Engineer: The target is Immunity protein 53, from Flavobacteriales.

Target sequence: MNKKKLLEKKDWEYYVFEEDNNIELSVPIPNPSPGFDIIYILDESEKEMYLHTGIKALEDRIEDMKINFSNYKMNSWR

Starting nanobody sequence: QVQLVESGGGLVQPGGSLRLSCAASGFTISDYGMTWVRQAPGKGPEWIAVIFPGGTTYRTDSTKGRFTISRDNAKNTLYLQMTSLKPEDTALYYCAKRGGADSDGSYRGPGTQVTVSS

Predicted structure:
């Protein structure tokens, strides 16, 4: 049972997934080594704006994730 | 140069059906999110539906499931199948290519008019 569907991506910048009616934004943090990914599940307002206007609606969130990555949940092992 | 050209609009009676087409050139339609948007006279734009590169679709609840987005990648063409049309669906319908994170990829066509009137 594969629950995540990739909606769109830009390699090494961001990946957008759909899971159980949630839209999940994943951002790789390219630390020296090995690096890691952080995740954020869009709130309802962000989800609506993303569906309506696209990744542009998430630019500020992505920038915050890159700068303040310690405030976000780490998702994947690297 | 990116171009989007909509067609298939026209005058239709309530309860009728139309299929709108959006012929794309200058890019591969399946590499981007593609949307349909409509704008009635004197109103702001209303998002209708999106299809993502992988084929996943979302649509607005306001049309009550009467409109379906699809595409034919071999023809590089986006579609909107409209059924059970109502006078409130009267609007200019246009397709749009969604941009990437580099901000300059968004583009829309000039639109095709749909008029639903008895």
């Amino acid at each position: 049972m594969n629950k995540k569907k990739l909606l769109e991506k830009k390699d090494w910048e961001y990946y957008v997934f759909e899971e159980d009616n949630n839209i999940e934004l994943s951002v790789p943090i390219p630390n020296p080594s090995p690096g890691f990914d952080i995740i954020y599940i869009l709130d309802e307002s962000e989800k609506e704006m993303y569906l309506h206007t696209g990744i542009k609606a998430l630019e500020d969130r992505i920038e915050d994730m890159k700068i303040n990555f310690s405030n976000y949940k780490m998702n994947s092992w690297r | 140069q990116v171009q989007l050209v909509e067609s298939g609009g026209g005058l239709v009676q309530p309860g009728g059906s139309l299929r709108l087409s959006c012929a794309a050139s200058g890019f591969t339609i399946s590499d981007y999110g593609m949307t349909w948007v409509r704008q009635a006279p004197g109103k702001g734009p209303e998002w209708i539906a999106v299809i993502f590169p992988g084929g996943t679709t979302y649509r607005t609840d306001s049309t009550k499931g009467r409109f379906t987005i699809s595409r034919d990648n071999a023809k590089n063409t986006l579609y909107l199948q409209m059924t059970s049309l109502k006078p409130e669906d009267t609007a200019l319908y246009y397709c749009a290519k969604r941009g990437g994170a580099d901000s300059d990829g968004s583009y829309r066509g000039p639109g095709t008019q749909v008029t639903v009137s008895s």

All structures and binding effects discussed here are computed predictions, not measurements.

For the first trial, rate the binder substitution G99K: helps, hurts, or neutral?

Analyst: It is predicted to hurt. Binder Gly99, in CDR3, only grazes target Ile55, and with lysine the binder has no reliable placement. A long, charged side chain may not suit this loop. The starting design remains the reference, our best so far.

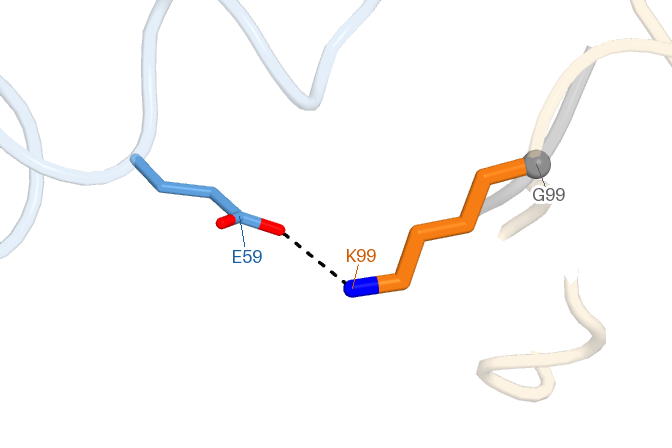
G99K beside target Glu59, with the old side chain gray, the new one orange and target residues blue. In every panel, a dashed line is a polar contact in that particular model; only those that persist from model to model count as bonds in the text.

Engineer: I only have budget for variants that improve binding. Does Y58L with R98P qualify?

Analyst: It doesn't; predicted binding goes down. Binder Tyr58, in CDR2, rests against target Leu7 and Leu51, while CDR3's Arg98 hydrogen-bonds to the target backbone at Tyr50 and Leu51. The variant's placement is uncertain. Proline cannot donate hydrogen bonds and leucine offers less surface than tyrosine, so either could be responsible.

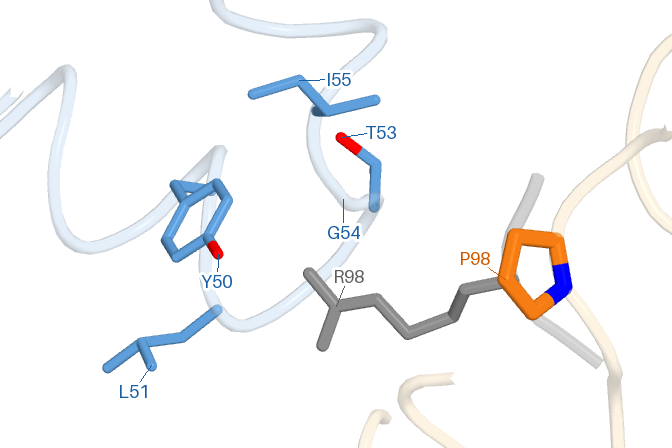
R98P overlaid on the reference pose, near target Tyr50 and Leu51.

Engineer: Determine whether binding rises after T56N.

Analyst: No, it falls in the prediction. Binder Thr56, in CDR2, lies against target Leu7, and the variant finds no dependable fit. The more polar asparagine probably makes a poorer partner for leucine.

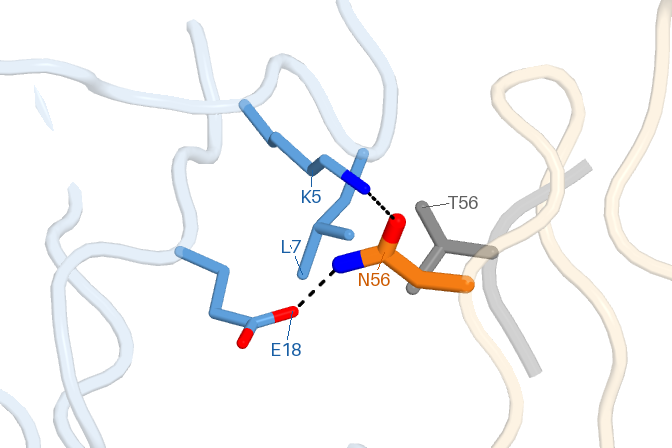
T56N with target Lys5, Leu7 and Glu18.

Engineer: Does P53Q with R98H help, hurt, or change nothing?

Analyst: It helps predicted binding and becomes the reference. In CDR2, Pro53 only brushes target Leu7. Gln53 forms a backbone-to-backbone hydrogen bond with that residue, contacts target Glu8 and bonds to the backbone of target Lys9. Unlike proline, glutamine has a backbone NH, which may help it pair with this strand. In CDR3, His98 keeps the bond to target Leu51's backbone, loses the one to Tyr50, and settles against target Thr53 and Gly54. Neither substitution can be credited alone.

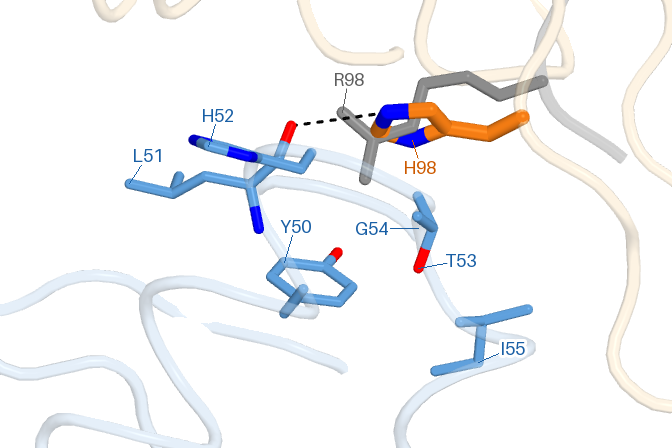
R98H beside the target stretch from Tyr50 to Ile55.

Engineer: Does F52V with S106R earn a place in my budget?

Analyst: It doesn't; predicted binding drops sharply. CDR2's Phe52 covers target Leu7, Tyr50 and Leu51, whereas CDR3's Ser106 has no consistent contact. The variant cannot be placed reliably. Valine may be too small to bridge the target's strand and helix, though arginine could contribute too.

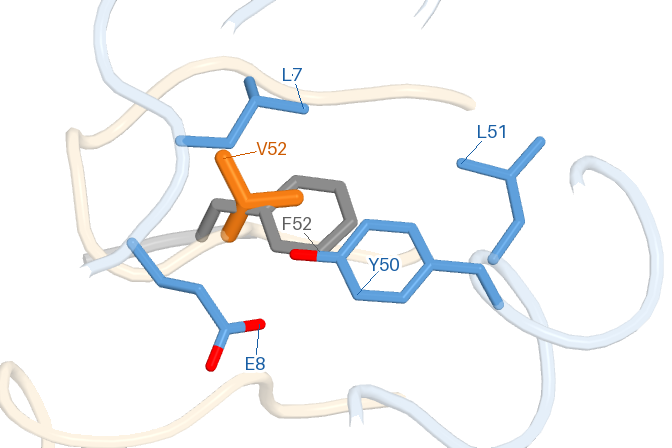
F52V overlaid on the reference pose, near target Leu7, Tyr50 and Leu51.

Engineer: Does binding rise after G99Y?

Analyst: No, it is predicted to fall. Binder Gly99 skims target Thr53 and Ile55. Tyrosine makes fuller contact with Ile55, but binder Ala101 loses its contact with target Tyr14. Accommodating the ring may cost the loop more than it gains.

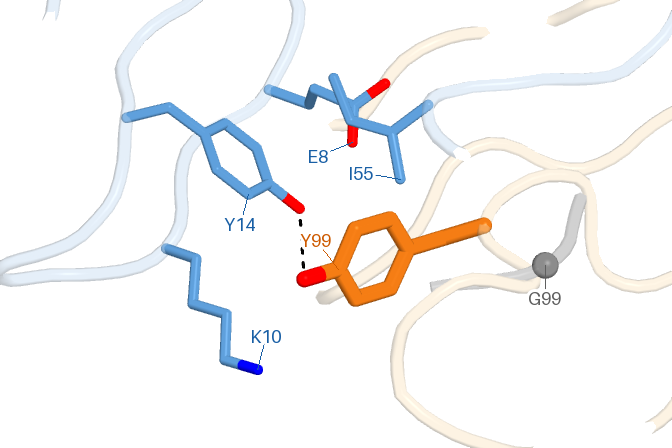
G99Y with target Tyr14 and Ile55.

Engineer: Rate T56I with Y58M: helps, hurts, or neutral?

Analyst: It hurts predicted binding badly. In the reference, binder Thr56 meets target Leu7 and binder Tyr58 meets target Leu51. Both replacements are hydrophobic, yet no trustworthy complex emerges. That suggests shape or hydroxyl groups matter here, though the two effects cannot be separated.

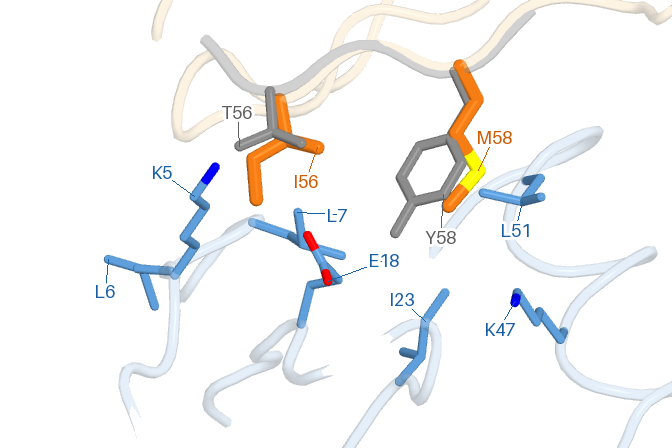
T56I and Y58M overlaid on the reference pose, near target Leu7, Glu18 and Leu51.

Engineer: I can only fund improvements. Does Q53F with T56L qualify?

Analyst: It doesn't; computed binding goes far down. Binder Gln53 and Thr56 both engage the target strand running from Leu7 to Lys9, and the variant has no settled position. Bulkier hydrophobic groups might disturb the backbone pairing, but neither substitution is isolated.

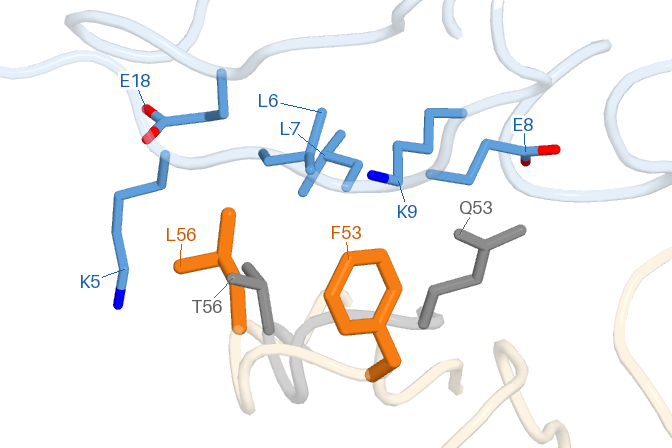
Q53F and T56L with target Leu7, Glu8 and Lys9.

Engineer: Determine whether binding rises after V50L with S106Q.

Analyst: No, predicted binding falls steeply. CDR2's Val50 makes only marginal contact with target Leu51, and binder Ser106 has no steady partner. The variant's orientation is unresolved, and these sparse contacts don't explain so large a loss.

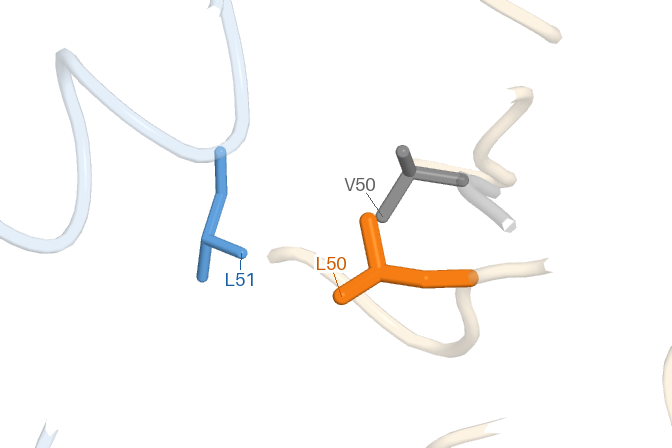
V50L beside target Leu51.

Engineer: How would you rate H98L?

Analyst: It is predicted to hurt greatly. Binder His98 hydrogen-bonds to target Leu51's backbone and sits against target Thr53 and Gly54. Leucine yields no convincing arrangement, plausibly because its side chain cannot hydrogen-bond to the exposed backbone there.

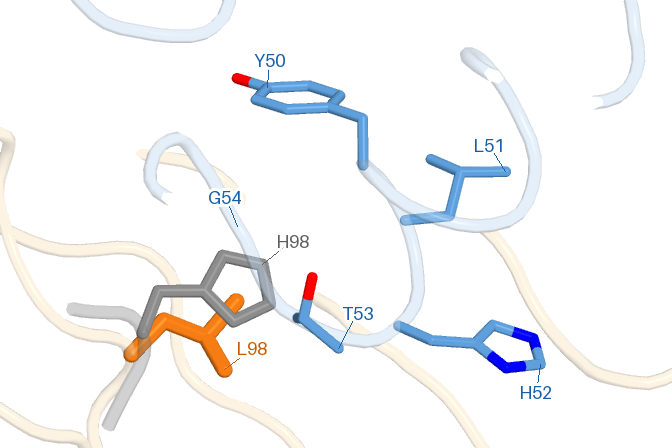
H98L with target Leu51, Thr53 and Gly54.

Engineer: Is G99S an improvement worth paying for?

Analyst: It isn't; expected binding goes down. Binder Gly99 hardly reaches target Thr53 and Ile55, yet even serine leaves the complex uncertain. Since lysine and tyrosine also lose, the loop may need glycine's backbone freedom.

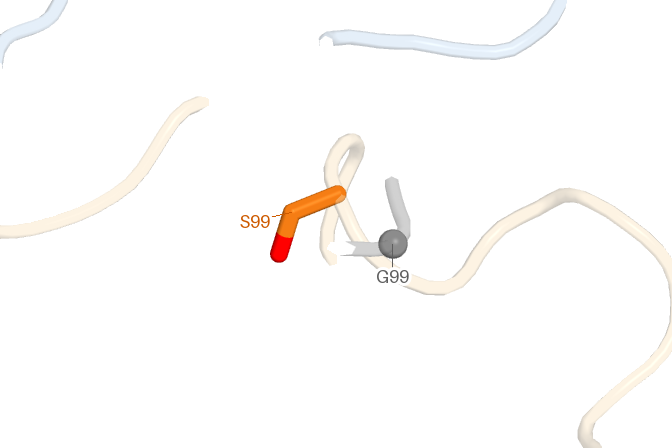
G99S, with no target residue close enough to draw.

Engineer: Does binding rise with V50L alone?

Analyst: No, modelled binding falls a long way, so the earlier loss does not require S106Q. Valine's light touch on target Leu51 gives way to an unreliable fit. Leucine might crowd neighbouring binder residues, but the contacts don't establish that.

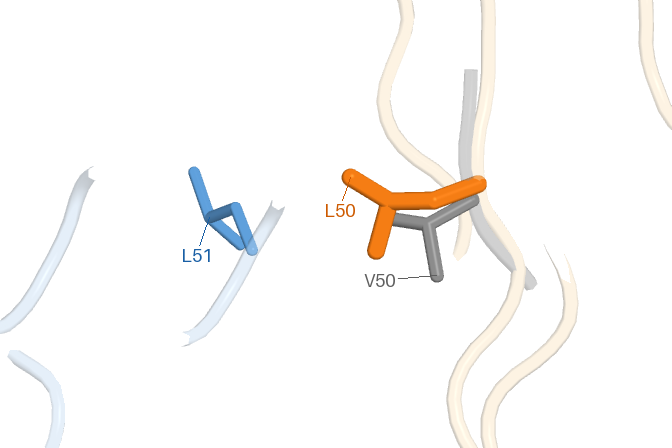
V50L overlaid on the reference pose, beside target Leu51.

Engineer: Rate D102P: helps, hurts, or neutral?

Analyst: It hurts severely in the prediction. CDR3's Asp102 forms a salt bridge with target Lys10, and the variant has no clear docking position. Proline removes the negative charge and restricts the backbone, and either could matter.

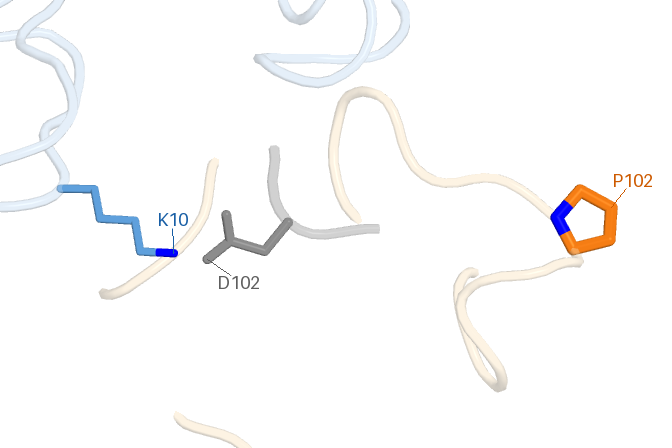
D102P overlaid on the reference pose, beside target Lys10.

Engineer: Does Y58T with G100R qualify for the budget?

Analyst: It doesn't; predicted binding is much weaker. Binder Tyr58 leans on target Leu51, while CDR3's Gly100 grazes target Ile55. No credible placement remains. Losing the aromatic ring, adding a bulky charge to the loop, or both could explain it.

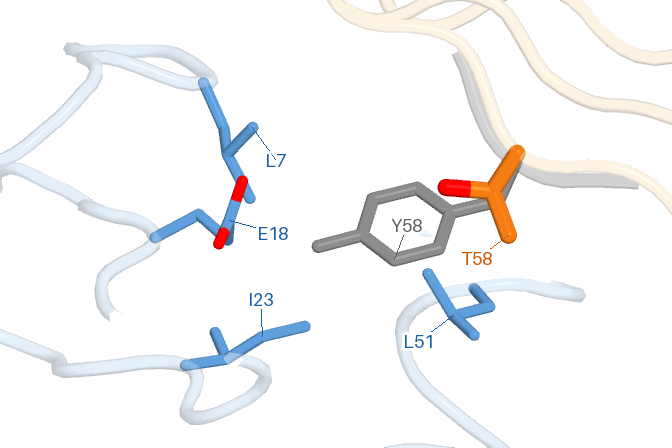
Y58T overlaid on the reference pose, near target Leu7, Glu18 and Leu51.

Engineer: Determine whether binding rises after A101S.

Analyst: Yes, predicted binding rises, and this becomes the reference. At this CDR3 position, alanine and serine both rest against target Tyr14, so that contact doesn't explain the gain. Serine stays small while adding a hydroxyl, which may suit the polar groups nearby.

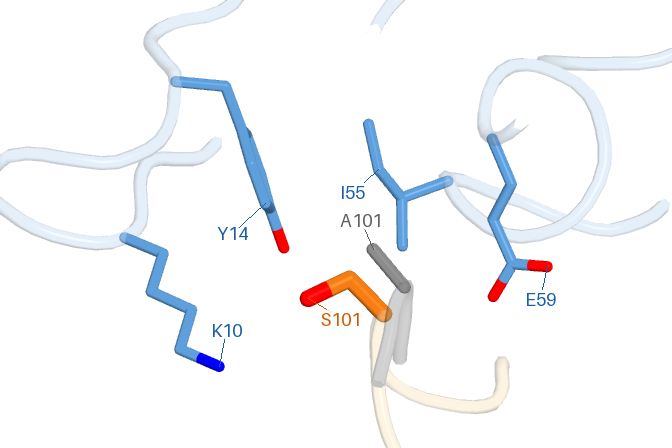
A101S with target Lys10 and Tyr14.

Engineer: On this reference, does G99Y help, hurt, or do neither?

Analyst: It hurts computed binding. Like glycine, the tyrosine only skims target Thr53, Ile55 and Lys56, and it also brushes target Gly54. Binder His98 trades its bond to target His52's backbone for bonds at Tyr50 and Leu51, plus packing against Leu51. Meanwhile, binder Gln53 loses its bonds to target Leu7 and Lys9. The substitution seems to shift the binder at the expense of strand pairing.

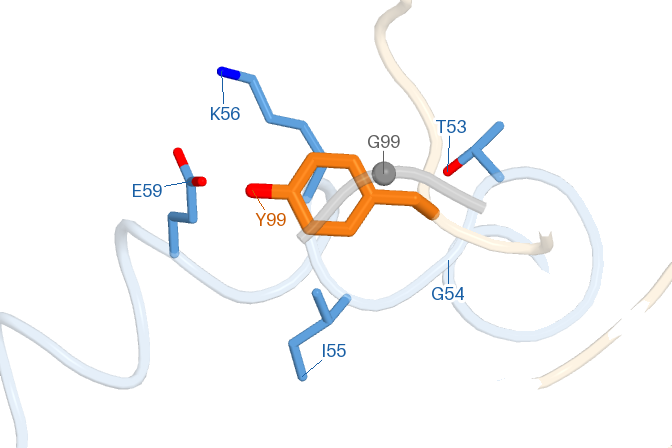
G99Y with target Thr53, Gly54, Ile55 and Lys56.

Engineer: My budget covers only better binders. Does G54Y qualify?

Analyst: It qualifies; predicted binding goes up greatly, making this the reference. CDR2's Gly54 scarcely reaches target Leu6 and Leu7, whereas tyrosine lies against target Leu6 and Glu8. The ring probably covers strand surface that glycine leaves bare. Binder His98 also gains a bond to target Leu51's backbone, while binder Gln53 loses its bond to target Lys9.

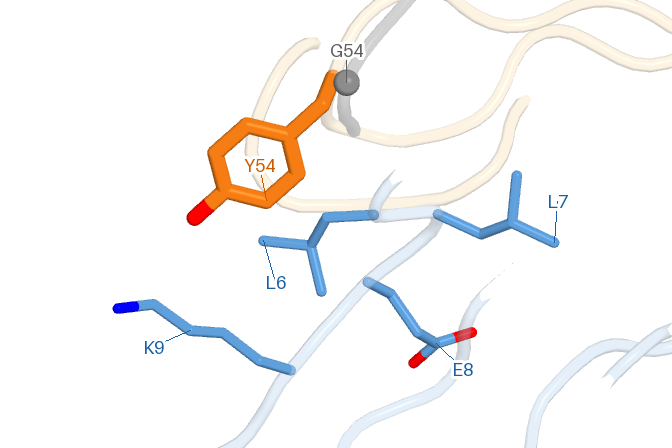
G54Y with target Leu6, Leu7, Glu8 and Lys9.

Engineer: Does binding rise after T56D?

Analyst: No, it is predicted to fall sharply. Binder Thr56 still contacts target Leu7, and aspartate leaves no well-defined complex. A charge beside leucine is probably costly, consistent with asparagine's poor showing.

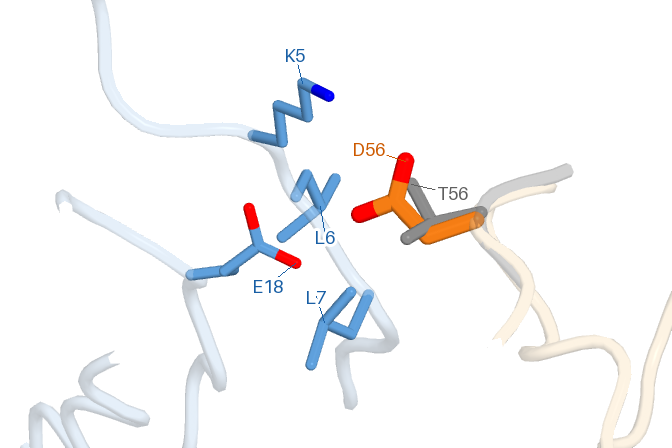
T56D overlaid on the reference pose, near target Leu7 and Glu18.

Engineer: Which design is best overall?

Analyst: The one carrying P53Q, G54Y, R98H and A101S. It is predicted to bind far better than the start, with a confidently modelled interface.

Final sequence: QVQLVESGGGLVQPGGSLRLSCAASGFTISDYGMTWVRQAPGKGPEWIAVIFQYGTTYRTDSTKGRFTISRDNAKNTLYLQMTSLKPEDTALYYCAKHGGSDSDGSYRGPGTQVTVSS

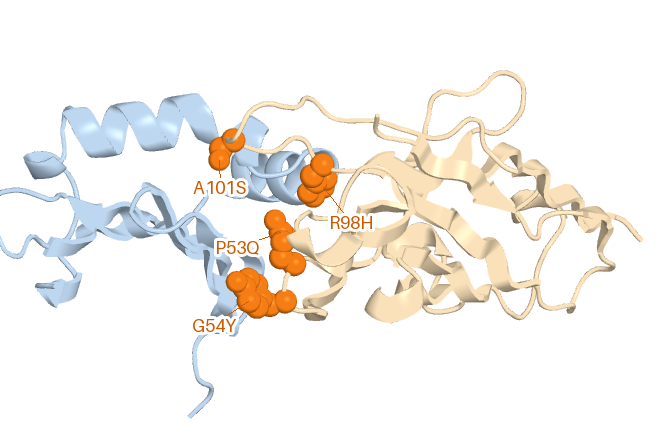
The final complex, with the target pale blue, the binder pale orange and side chains that differ from the start as orange spheres.

Engineer: What does this target want from a binder?

Analyst: The predictions favor aromatic cover for its leucines. Framework Trp47 meets target Leu51 and His52, and binder Phe52 spans target Leu7, Tyr50 and Leu51. Binder Tyr54 covers target Leu6 and Glu8, while binder Tyr58 contacts target Leu7 and Leu51 and hydrogen-bonds to target Glu18.

They also favor well-placed hydrogen bonds elsewhere. Binder Gln53 pairs with target Leu7's backbone, and binder His98 bonds to the target backbone at Leu51 and His52. The small binder Ser101 sits against target Tyr14 and, in the final model, bonds to target Lys10.

On the binder, they favor keeping Val50, Thr56, Gly99 and Asp102. They disfavor leucine at 50 or 98, asparagine or aspartate at 56, added side chains at 99 and proline at 102. Removing the rings at 52 or 58 also looks unfavorable, though that evidence comes only from paired substitutions.